# Ranking minibinder variants against Campylobacter phage Nu1

Target, the phage DNA packaging protein Nu1 from Campylobacter (possibly a single domain): MQVSTKELSNALGLTDRRVQELESEGIIRKLERNKWDLTACIDDYISYKIKLATQSFELSEARAKKELADAELKELRLAKEKGEVIAIDRLEKDLSDIAAAVSNKLYSLPNKLKRSIDLSDDVENAINNEVESILNELKDTKIYKDFS

Starting minibinder, 93 residues: SSSDESRKSLREVMEKFRDLAKEYKKTGYFDYKKYDRAMAELHITIALAIINLLFSAFALHYYERGDRKKNEFYARLVTIVNILFKAVRAFFN

Predicted starting complex, target first:
């Protein structure tokens, strides 16, 4: 079915200028001046609009995937940095708490034993030496001063 | 001596914590499974160290008093605890 430019633009919902632009871009083809094959132009225009929508959707989806990946990477990096500080602080705190609890109990041990048994000076000194050995191993600060 | 196993076990556990800190600084990973295992080993090792301390103190006490039966009893308990130090290290390594 052959139509005028105005009839084609009305059928597509476009301006006459936009129809001419589509022809100059090679998207639709005129038969001759002011003559168009309506069915062929509709088919060509619909295919063009589908192609644009598909490309726009693919680009939008790729951008969204990239933004999600970037956000996940930033969250992982932040969690790692927070974990680095928390892990060091947790390690130092837990070991310090253990050392303090053990220290409190062990330093009282010779006096508690003396209430029940007659400790010689040699036995009391042996206890005190072992207490200091245990506490020195627990209080080794090299763990906490790893760095320059 | 009996304190050698106690010190060895404590030192080796504390070295695991140093290794965790060093590994994290170098690679950015803090292995919480290794941390939890090392912490469990530390608690057990401290308990054994205190038990070893008490048994060794009683063994020495009865040795000084000439109570051979009680001295040998606590000396045998110290031997058992030293074996337990080795077993705990083997289990956690």
């Amino acid at each position: 079915m052959q139509v005028s430019t105005k009839e084609l633009s009305n059928a597509l919902g476009l301006t006459d200028r936009r129809v001419q632009e589509l022809e100059s871009e090679g998207i639709i083809r005129k038969l001759e001046r002011n003559k168009w094959d309506l069915t062929a132009c509709i088919d060509d225009y619909i295919s063009y609009k589908i192609k644009l929508a598909t490309q726009s959707f693919e680009l939008s989806e790729a951008r969204a995937k990239k933004e999600l990946a970037d956000a996940e990477l930033k969250e992982l990096r932040l969690a790692k940095e927070k974990g680095e500080v928390i892990a060091i602080d947790r390690l130092e705190k837990d070991l310090s708490d253990i050392a303090a609890a053990v220290s409190n109990k062990l330093y009282s041990l010779p006096n508690k034993l003396k209430r029940s048994i007659d400790l010689s000076d040699d036995v009391e000194n042996a206890i005190n030496n072992e207490v200091e050995s245990i506490l020195n191993e627990l209080k080794d600060t090299k763990i906490y001063k790893d760095f320059s | 001596s009996s304190s050698d196993e106690s010190r060895k076990s404590l030192r080796e556990v504390m070295e695991k914590f140093r290794d965790l800190a060093k590994e994290y600084k170098k690679t950015g990973y803090f292995d919480y499974k290794k941390y939890d295992r090392a912490m469990a080993e530390l608690h057990i090792t401290i308990a054994l160290a205190i038990i070893n301390l008490l048994f060794s103190a009683f063994a020495l006490h009865y040795y000084e008093r000439g109570d051979r039966k009680k001295n040998e009893f606590y000396a045998r308990l110290v031997t058992i605890v030293n074996i337990l130090f080795k077993a705990v290290r083997a289990f956690f390594n």

The site was a long, mostly helical surface. Binder helix 2 followed a hydrophobic track that included target Leu91, Ile98, Val102, Leu106, Leu109, Ile127 and Val131, while helix 1 covered target Leu95, Ile134, Glu137, Leu138 and Ile143. A short binder strand between these helices lay beside the target strand Val85–Ala87.

The structures and binding effects described here are plausible, but all were computed and none was measured. Each mutant was made from the current lead, initially the starting design, and ranked against it.

## p.Met14Tyr

The p.Met14Tyr mutant ranked far worse and was dropped. Met14, on binder helix 1, had nestled among target Leu95, Leu138 and Ile143, and with tyrosine there the binder could not be placed reliably. A rigid ring with a polar tip probably fitted this hydrophobic patch less well than flexible methionine.

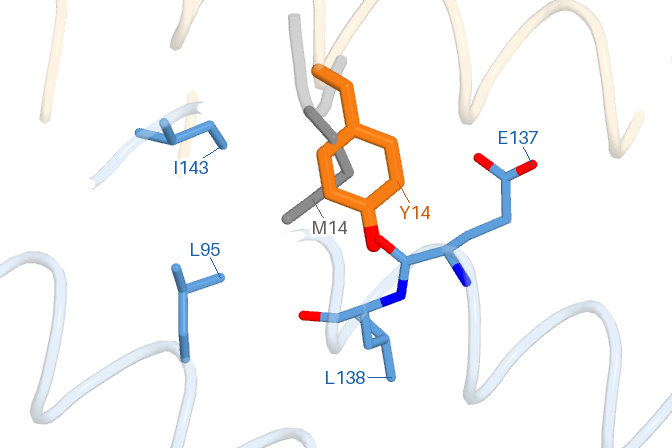
The p.Met14Tyr edit, with the old side chain in gray, the new one in orange, and target Leu95, Glu137, Leu138 and Ile143 in blue. Here and below, any dashes link polar atoms that lie close in one sampled model; the text follows the consensus of the predictions, so the two can differ.

## p.Tyr32Lys

With p.Tyr32Lys, the design ranked far better and became the current lead. At the start of binder helix 2, Tyr32 had only grazed target Gly83, Ala87 and Arg90. Lys32 lay against target Ile86 and formed a backbone-to-backbone hydrogen bond with target Glu84. Binder Phe30 also gained contact with target Ile86, Ile88 and Leu91, although helix 1 lost some packing. The tyrosine ring may have kept the neighboring strand from settling onto the target.

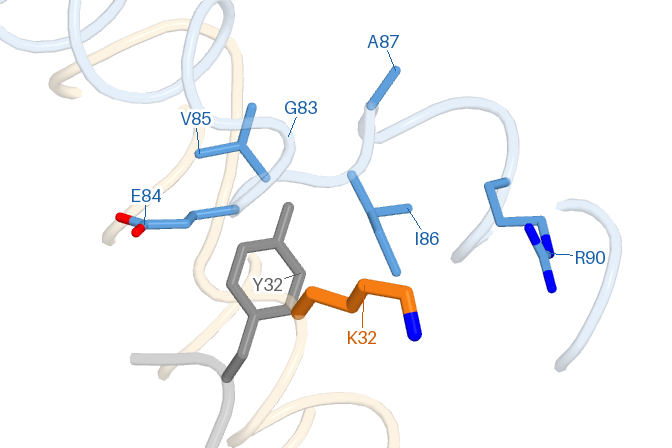
The p.Tyr32Lys edit beside target Gly83 through Ala87 and Arg90.

## p.Phe17Leu

The p.Phe17Leu edit ranked worse and was not kept. From binder helix 1, Phe17 had pressed against target Leu91 and Leu95, which leucine scarcely reached. Binder Arg7, Leu42 and Leu54 lost contacts too. Both side chains are hydrophobic, so the ring's size and reach were the likely difference.

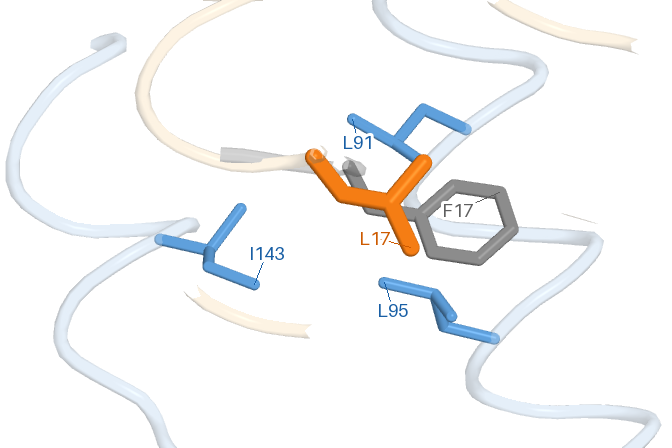
The p.Phe17Leu edit with target Leu91, Leu95 and Ile143.

## p.Leu54Lys

The p.Leu54Lys mutant ranked worse, leaving the current lead in place. Leu54 on binder helix 2 had rested on target Leu109 and Leu113, whereas lysine found no lasting partner. The binder shifted, its His61 gaining a hold on target Asp118 while its Phe30, Lys32 and Tyr35 lost their packing against target Ile86. A charge was probably unwelcome among the target's leucines.

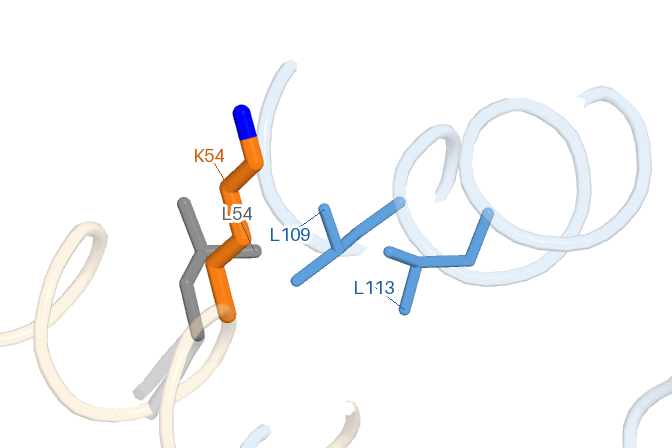
The p.Leu54Lys edit with target Leu109 and Leu113.

## p.Arg18Met and p.Lys26Arg

Together, p.Arg18Met and p.Lys26Arg ranked worse, and neither was retained. On binder helix 1, Arg18 had leaned on target Ile143, and Met18 met target Lys142 instead. Binder position 26 had no consistent contact before or after. Removing a positive charge near target Asp146 may have hurt, but the edits were not tested separately.

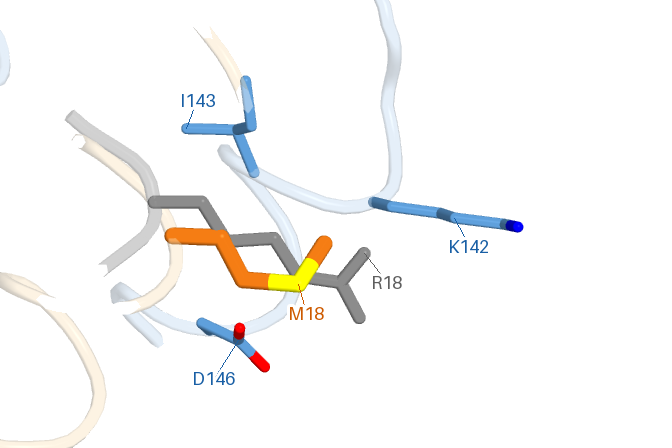
The p.Arg18Met edit with target Lys142, Ile143 and Asp146.

## p.Ala21Asp and p.Ile46Glu

The mutant combining p.Ala21Asp and p.Ile46Glu ranked far worse and was set aside. Ala21 on binder helix 1 had touched target Phe147, and Ile46 on helix 2 had sat against target Val102 and Leu138. No dependable arrangement of the complex emerged afterward. Burying a carboxylate against nonpolar side chains is costly, so either edit, or both, could have been responsible.

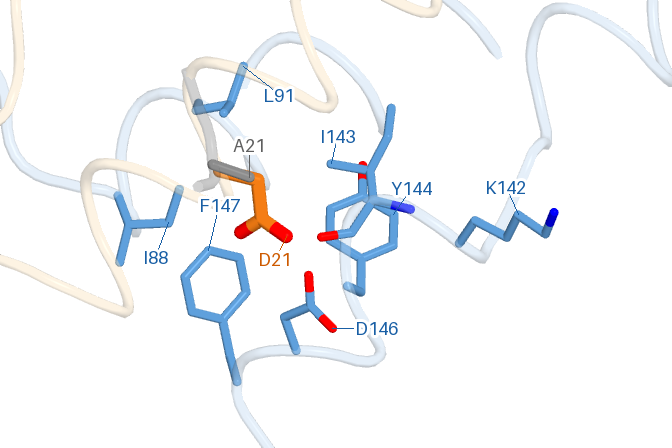
The p.Ala21Asp edit, overlaid on the earlier design's pose, with target residues including Ile88, Leu91, Ile143 and Phe147.

## p.Leu53Arg

After p.Leu53Arg, the design ranked far worse, and the current lead stood. Leu53 on binder helix 2 had fitted against target Glu130 and Val131, but arginine left the binding mode uncertain. Despite the nearby glutamate, the position seemed to need a compact nonpolar side chain.

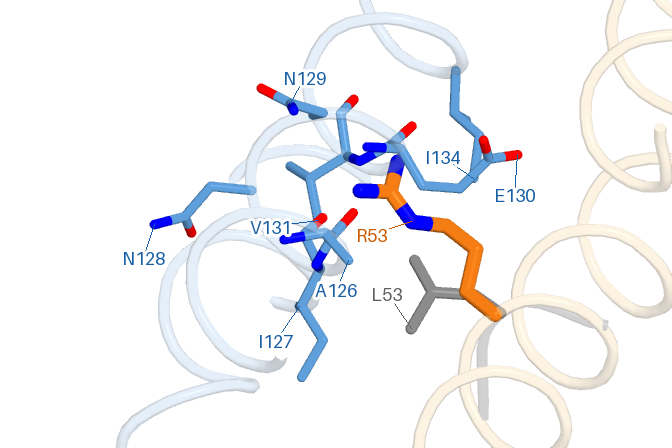
The p.Leu53Arg edit, overlaid on the earlier design's pose, with target residues including Ile127, Glu130, Val131 and Ile134.

## p.Arg11Ser and p.Leu60Tyr

The pair p.Arg11Ser and p.Leu60Tyr ranked about level with the current lead and was not adopted. On binder helix 1, serine gave up the salt bridge from Arg11 to target Glu137. On helix 2, Tyr60 spread across target Asp122, Val123 and Ala126, where leucine had met only Val123. A loss and a gain may have canceled, or both edits may have mattered little.

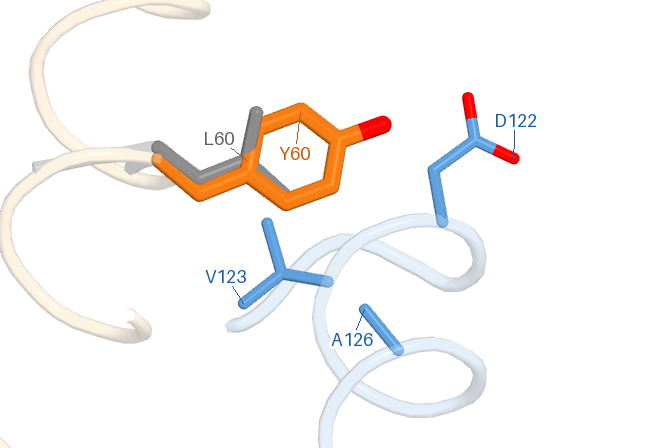
The p.Leu60Tyr edit with target Asp122, Val123 and Ala126.

## p.Leu53His

The p.Leu53His mutant ranked far worse and was discarded. Without the binder leucine against target Glu130 and Val131, the complex again had no trustworthy model. Histidine is shorter than arginine and usually neutral, which suggested that polarity or shape could disrupt this position even without a full charge.

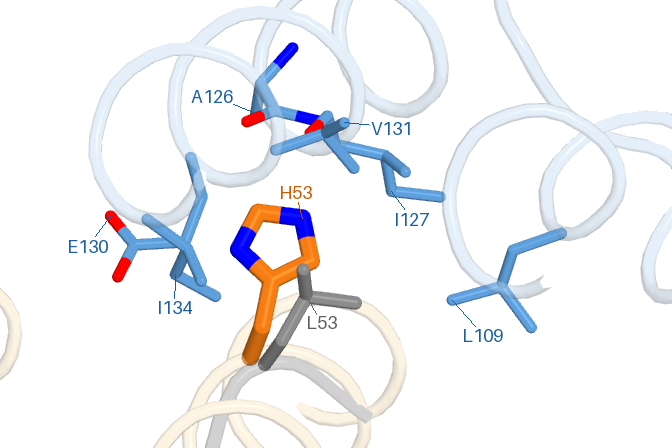
The p.Leu53His edit, overlaid on the earlier design's pose, with target residues including Leu109, Glu130, Val131 and Ile134.

## p.Lys32Leu

The ranking was essentially unchanged by p.Lys32Leu, so lysine stayed. Binder Leu32 kept neither the backbone hydrogen bond to target Glu84 nor the contact with target Ile86. Since these proved dispensable, the earlier gain at this position probably owed more to removing tyrosine than to adding lysine.

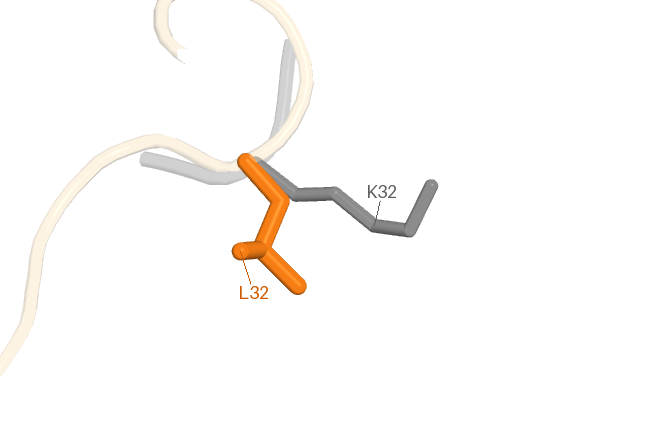
The p.Lys32Leu edit, with the old binder overlaid on the new pose and no target residue near enough to draw.

## p.Met14Asn

With p.Met14Asn, the design ranked far worse, and methionine was retained. In the current lead, binder Met14 had contacted target Leu138. Asparagine traded this for a hydrogen bond to the backbone of target Glu137, and binder Leu42 lost touch with target Ile98. Taken with the tyrosine result, this pointed to a need for flexible hydrophobic bulk that a hydrogen bond could not replace.

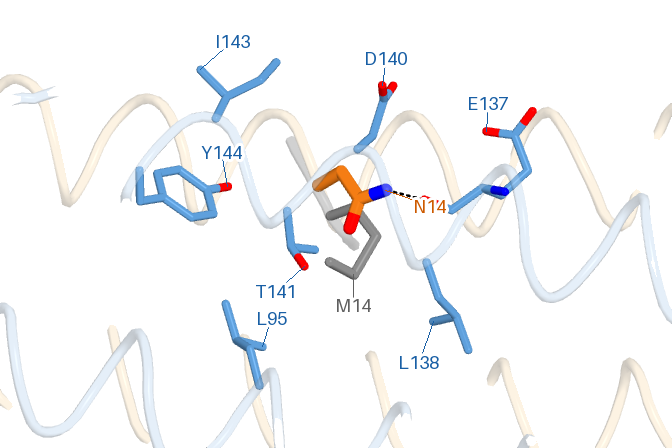
The p.Met14Asn edit with target residues including Leu95, Glu137, Leu138 and Ile143.

## p.Asp31Pro

The p.Asp31Pro mutant ranked better and took over as the current lead, carrying p.Tyr32Lys with it. Both aspartate and proline at this binder strand position merely brushed target Glu84. Elsewhere, binder Gly28 gained a main-chain hydrogen bond with target Ile88, binder Arg18 a salt bridge with target Asp146, and binder Lys32 a contact with target Val85, while binder Tyr24 and Leu42 lost some packing. Proline may have stiffened the backbone in a shape suited to strand pairing, and removing an acid near target Glu84 may also have helped.

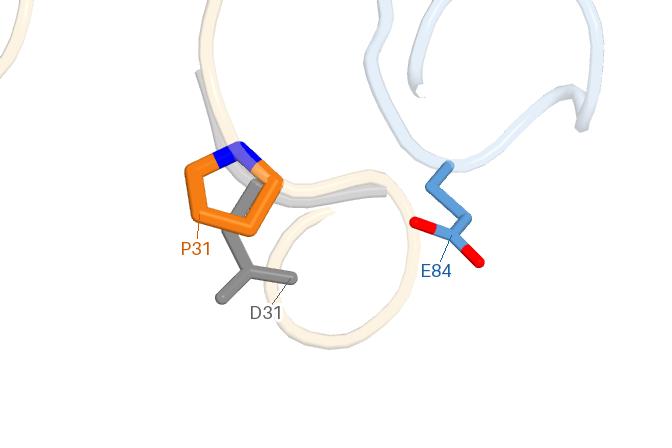
The p.Asp31Pro edit beside target Glu84.

## p.Glu64Leu

The p.Glu64Leu edit ranked about the same and was not carried forward. Glu64 on binder helix 2 had hydrogen-bonded to target Ser120 while sitting near the like charge of target Asp122. Leucine only skimmed these residues and target Val123. Relief from repulsion may have offset the lost bond.

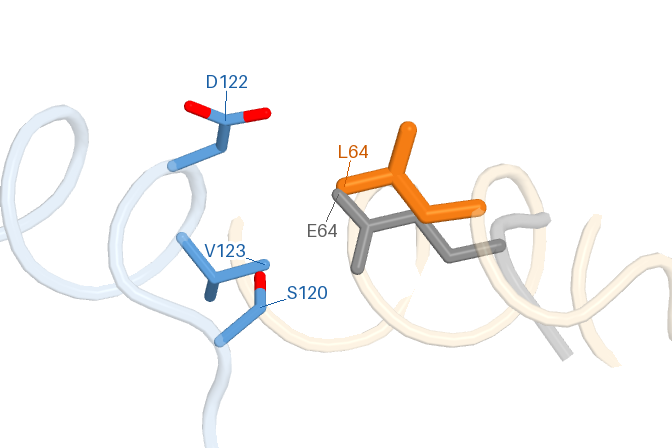
The p.Glu64Leu edit with target Ser120, Asp122 and Val123.

## p.Lys25Asp and p.Phe58Val

Made together, p.Lys25Asp and p.Phe58Val ranked worse and were dropped. Position 25 on binder helix 1 touched the target lightly in either form, but the edit put an acid near target Asp146, whose salt bridge with binder Arg18 disappeared. On binder helix 2, valine lost the contact that Phe58 had made with target Ile117. Repulsion and lost packing were both plausible causes and could not be separated.

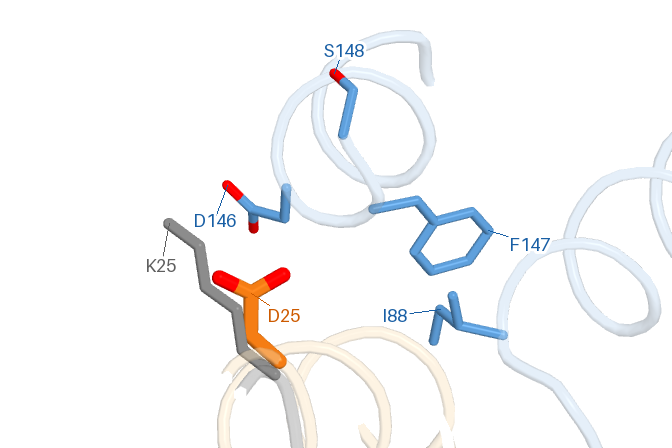
The p.Lys25Asp edit with target Ile88, Asp146, Phe147 and Ser148.

## p.Phe30Ile and p.Tyr35Leu

The mutant with p.Phe30Ile and p.Tyr35Leu ranked better, and both edits joined the current lead. On the binder strand, Ile30 kept the backbone hydrogen bond to target Ile86 and the contact with Ile88, but gave up the ring's packing against target Ile86 and Leu91. On binder helix 2, Leu35 still met target Ile86 and Leu91, without tyrosine's contact and hydrogen bond to target Asp94.

Binder Met39 now reached target Leu95, while binder Arg18 lost its salt bridge and binder Lys32 its contact with target Val85. These changes, mostly losses, did not explain the gain. Smaller aliphatic side chains may have seated more comfortably, but neither edit could be credited alone.

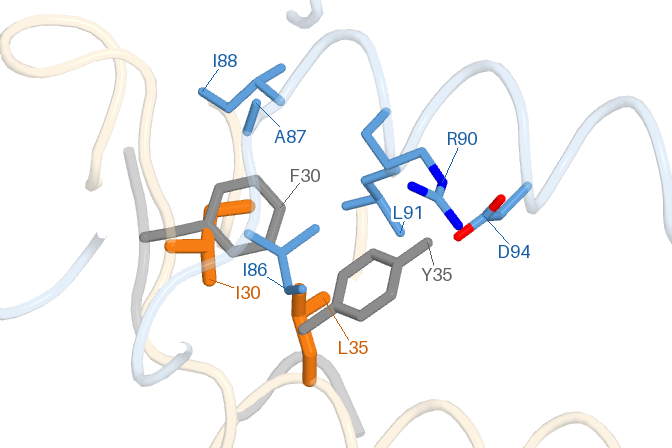
The p.Phe30Ile and p.Tyr35Leu edits with target residues including Ile86, Ile88, Leu91 and Asp94.

## p.Tyr29Lys

The p.Tyr29Lys mutant ranked far worse and was not kept. Tyr29 on the binder strand had lain across target Lys80, Val85 and Ala87, and with lysine the binder's placement became unreliable. The broad ring probably supported the strand pairing, whereas lysine offered less surface and a like charge near target Lys80.

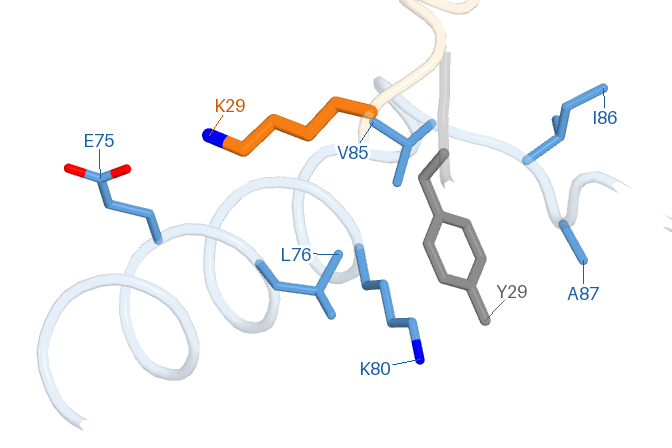
The p.Tyr29Lys edit with target residues including Leu76, Lys80, Val85 and Ala87.

## p.Leu10Asn

Following p.Leu10Asn, the design ranked far worse, so leucine remained. Leu10 on binder helix 1 had covered target Ile134 and Glu137, and the mutant yielded no convincing docked structure. Asparagine is close to leucine in size, making lost hydrophobicity the likelier cause.

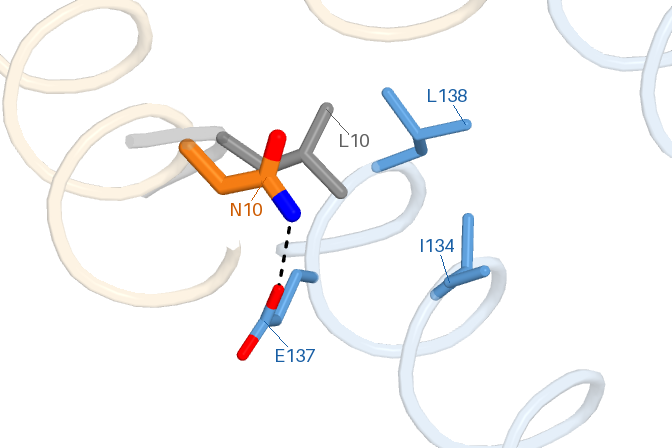
The p.Leu10Asn edit with target Ile134, Glu137 and Leu138.

## p.Ser3Asn and p.Ala57Ser

The combination of p.Ser3Asn and p.Ala57Ser ranked far worse and was set aside. Ser3 on binder helix 1 had hydrogen-bonded to target Glu130, and Ala57 on helix 2 had tucked against target Ile127. The mutant complex was too uncertain for its contacts to be read. A hydroxyl facing isoleucine could have been costly, as could a disturbed hydrogen bond, but neither edit was isolated.

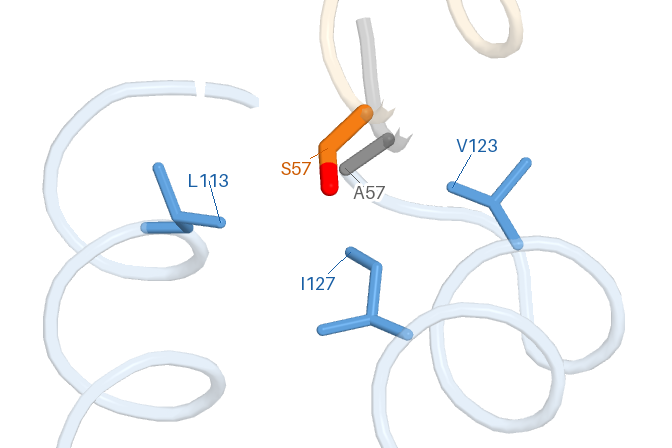
The p.Ala57Ser edit with target Leu113, Val123 and Ile127.

## The final design

The best-ranked sequence: SSSDESRKSLREVMEKFRDLAKEYKKTGYIPKKKLDRAMAELHITIALAIINLLFSAFALHYYERGDRKKNEFYARLVTIVNILFKAVRAFFN

This design carried p.Phe30Ile, p.Asp31Pro, p.Tyr32Lys and p.Tyr35Leu, all in the binder strand or at the start of helix 2. It ranked far better than the starting design, and its interface was predicted with confidence.

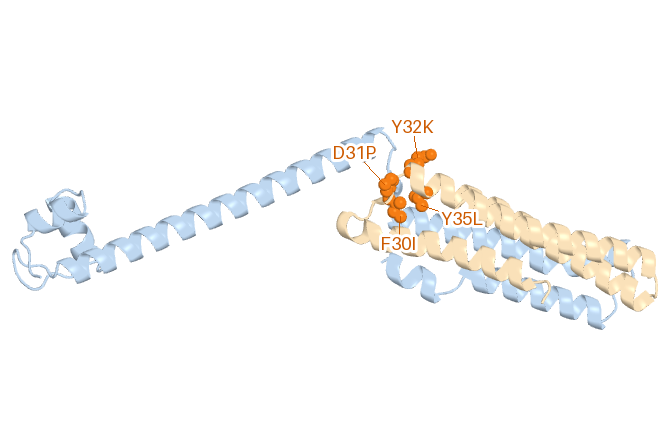
The whole final complex, with the target in pale blue, the binder in pale orange, and side chains that differ from the start as orange spheres.

## What Nu1 wants from a binder

The predictions favored a continuous hydrophobic face against the target helices. On binder helix 1, this meant leucine at position 10 against target Ile134, flexible methionine at 14 against target Leu138 and Ile143, and an aromatic ring at 17 against target Leu91 and Leu95. On helix 2, it meant leucines at 53 and 54 against target Val131, Leu109 and Leu113. Binder Ala21, Ile46, Ala57 and Phe58 extended this face, though they were tested only in paired edits.

Beside target Val85–Ile88, the predictions favored backbone pairing, supported by tyrosine at binder position 29, proline at 31, aliphatic side chains at 30 and 35 taken together, and lysine or leucine over tyrosine at 32. Binder position 64 tolerated change, as did 11 and 60 when edited jointly.

The main things to avoid were polar or charged side chains on the hydrophobic face, a smaller residue at binder position 17, and lysine in place of the ring at 29. Less certainly, the predictions also favored keeping the positive charges of binder Arg18 and Lys25 near target Asp146.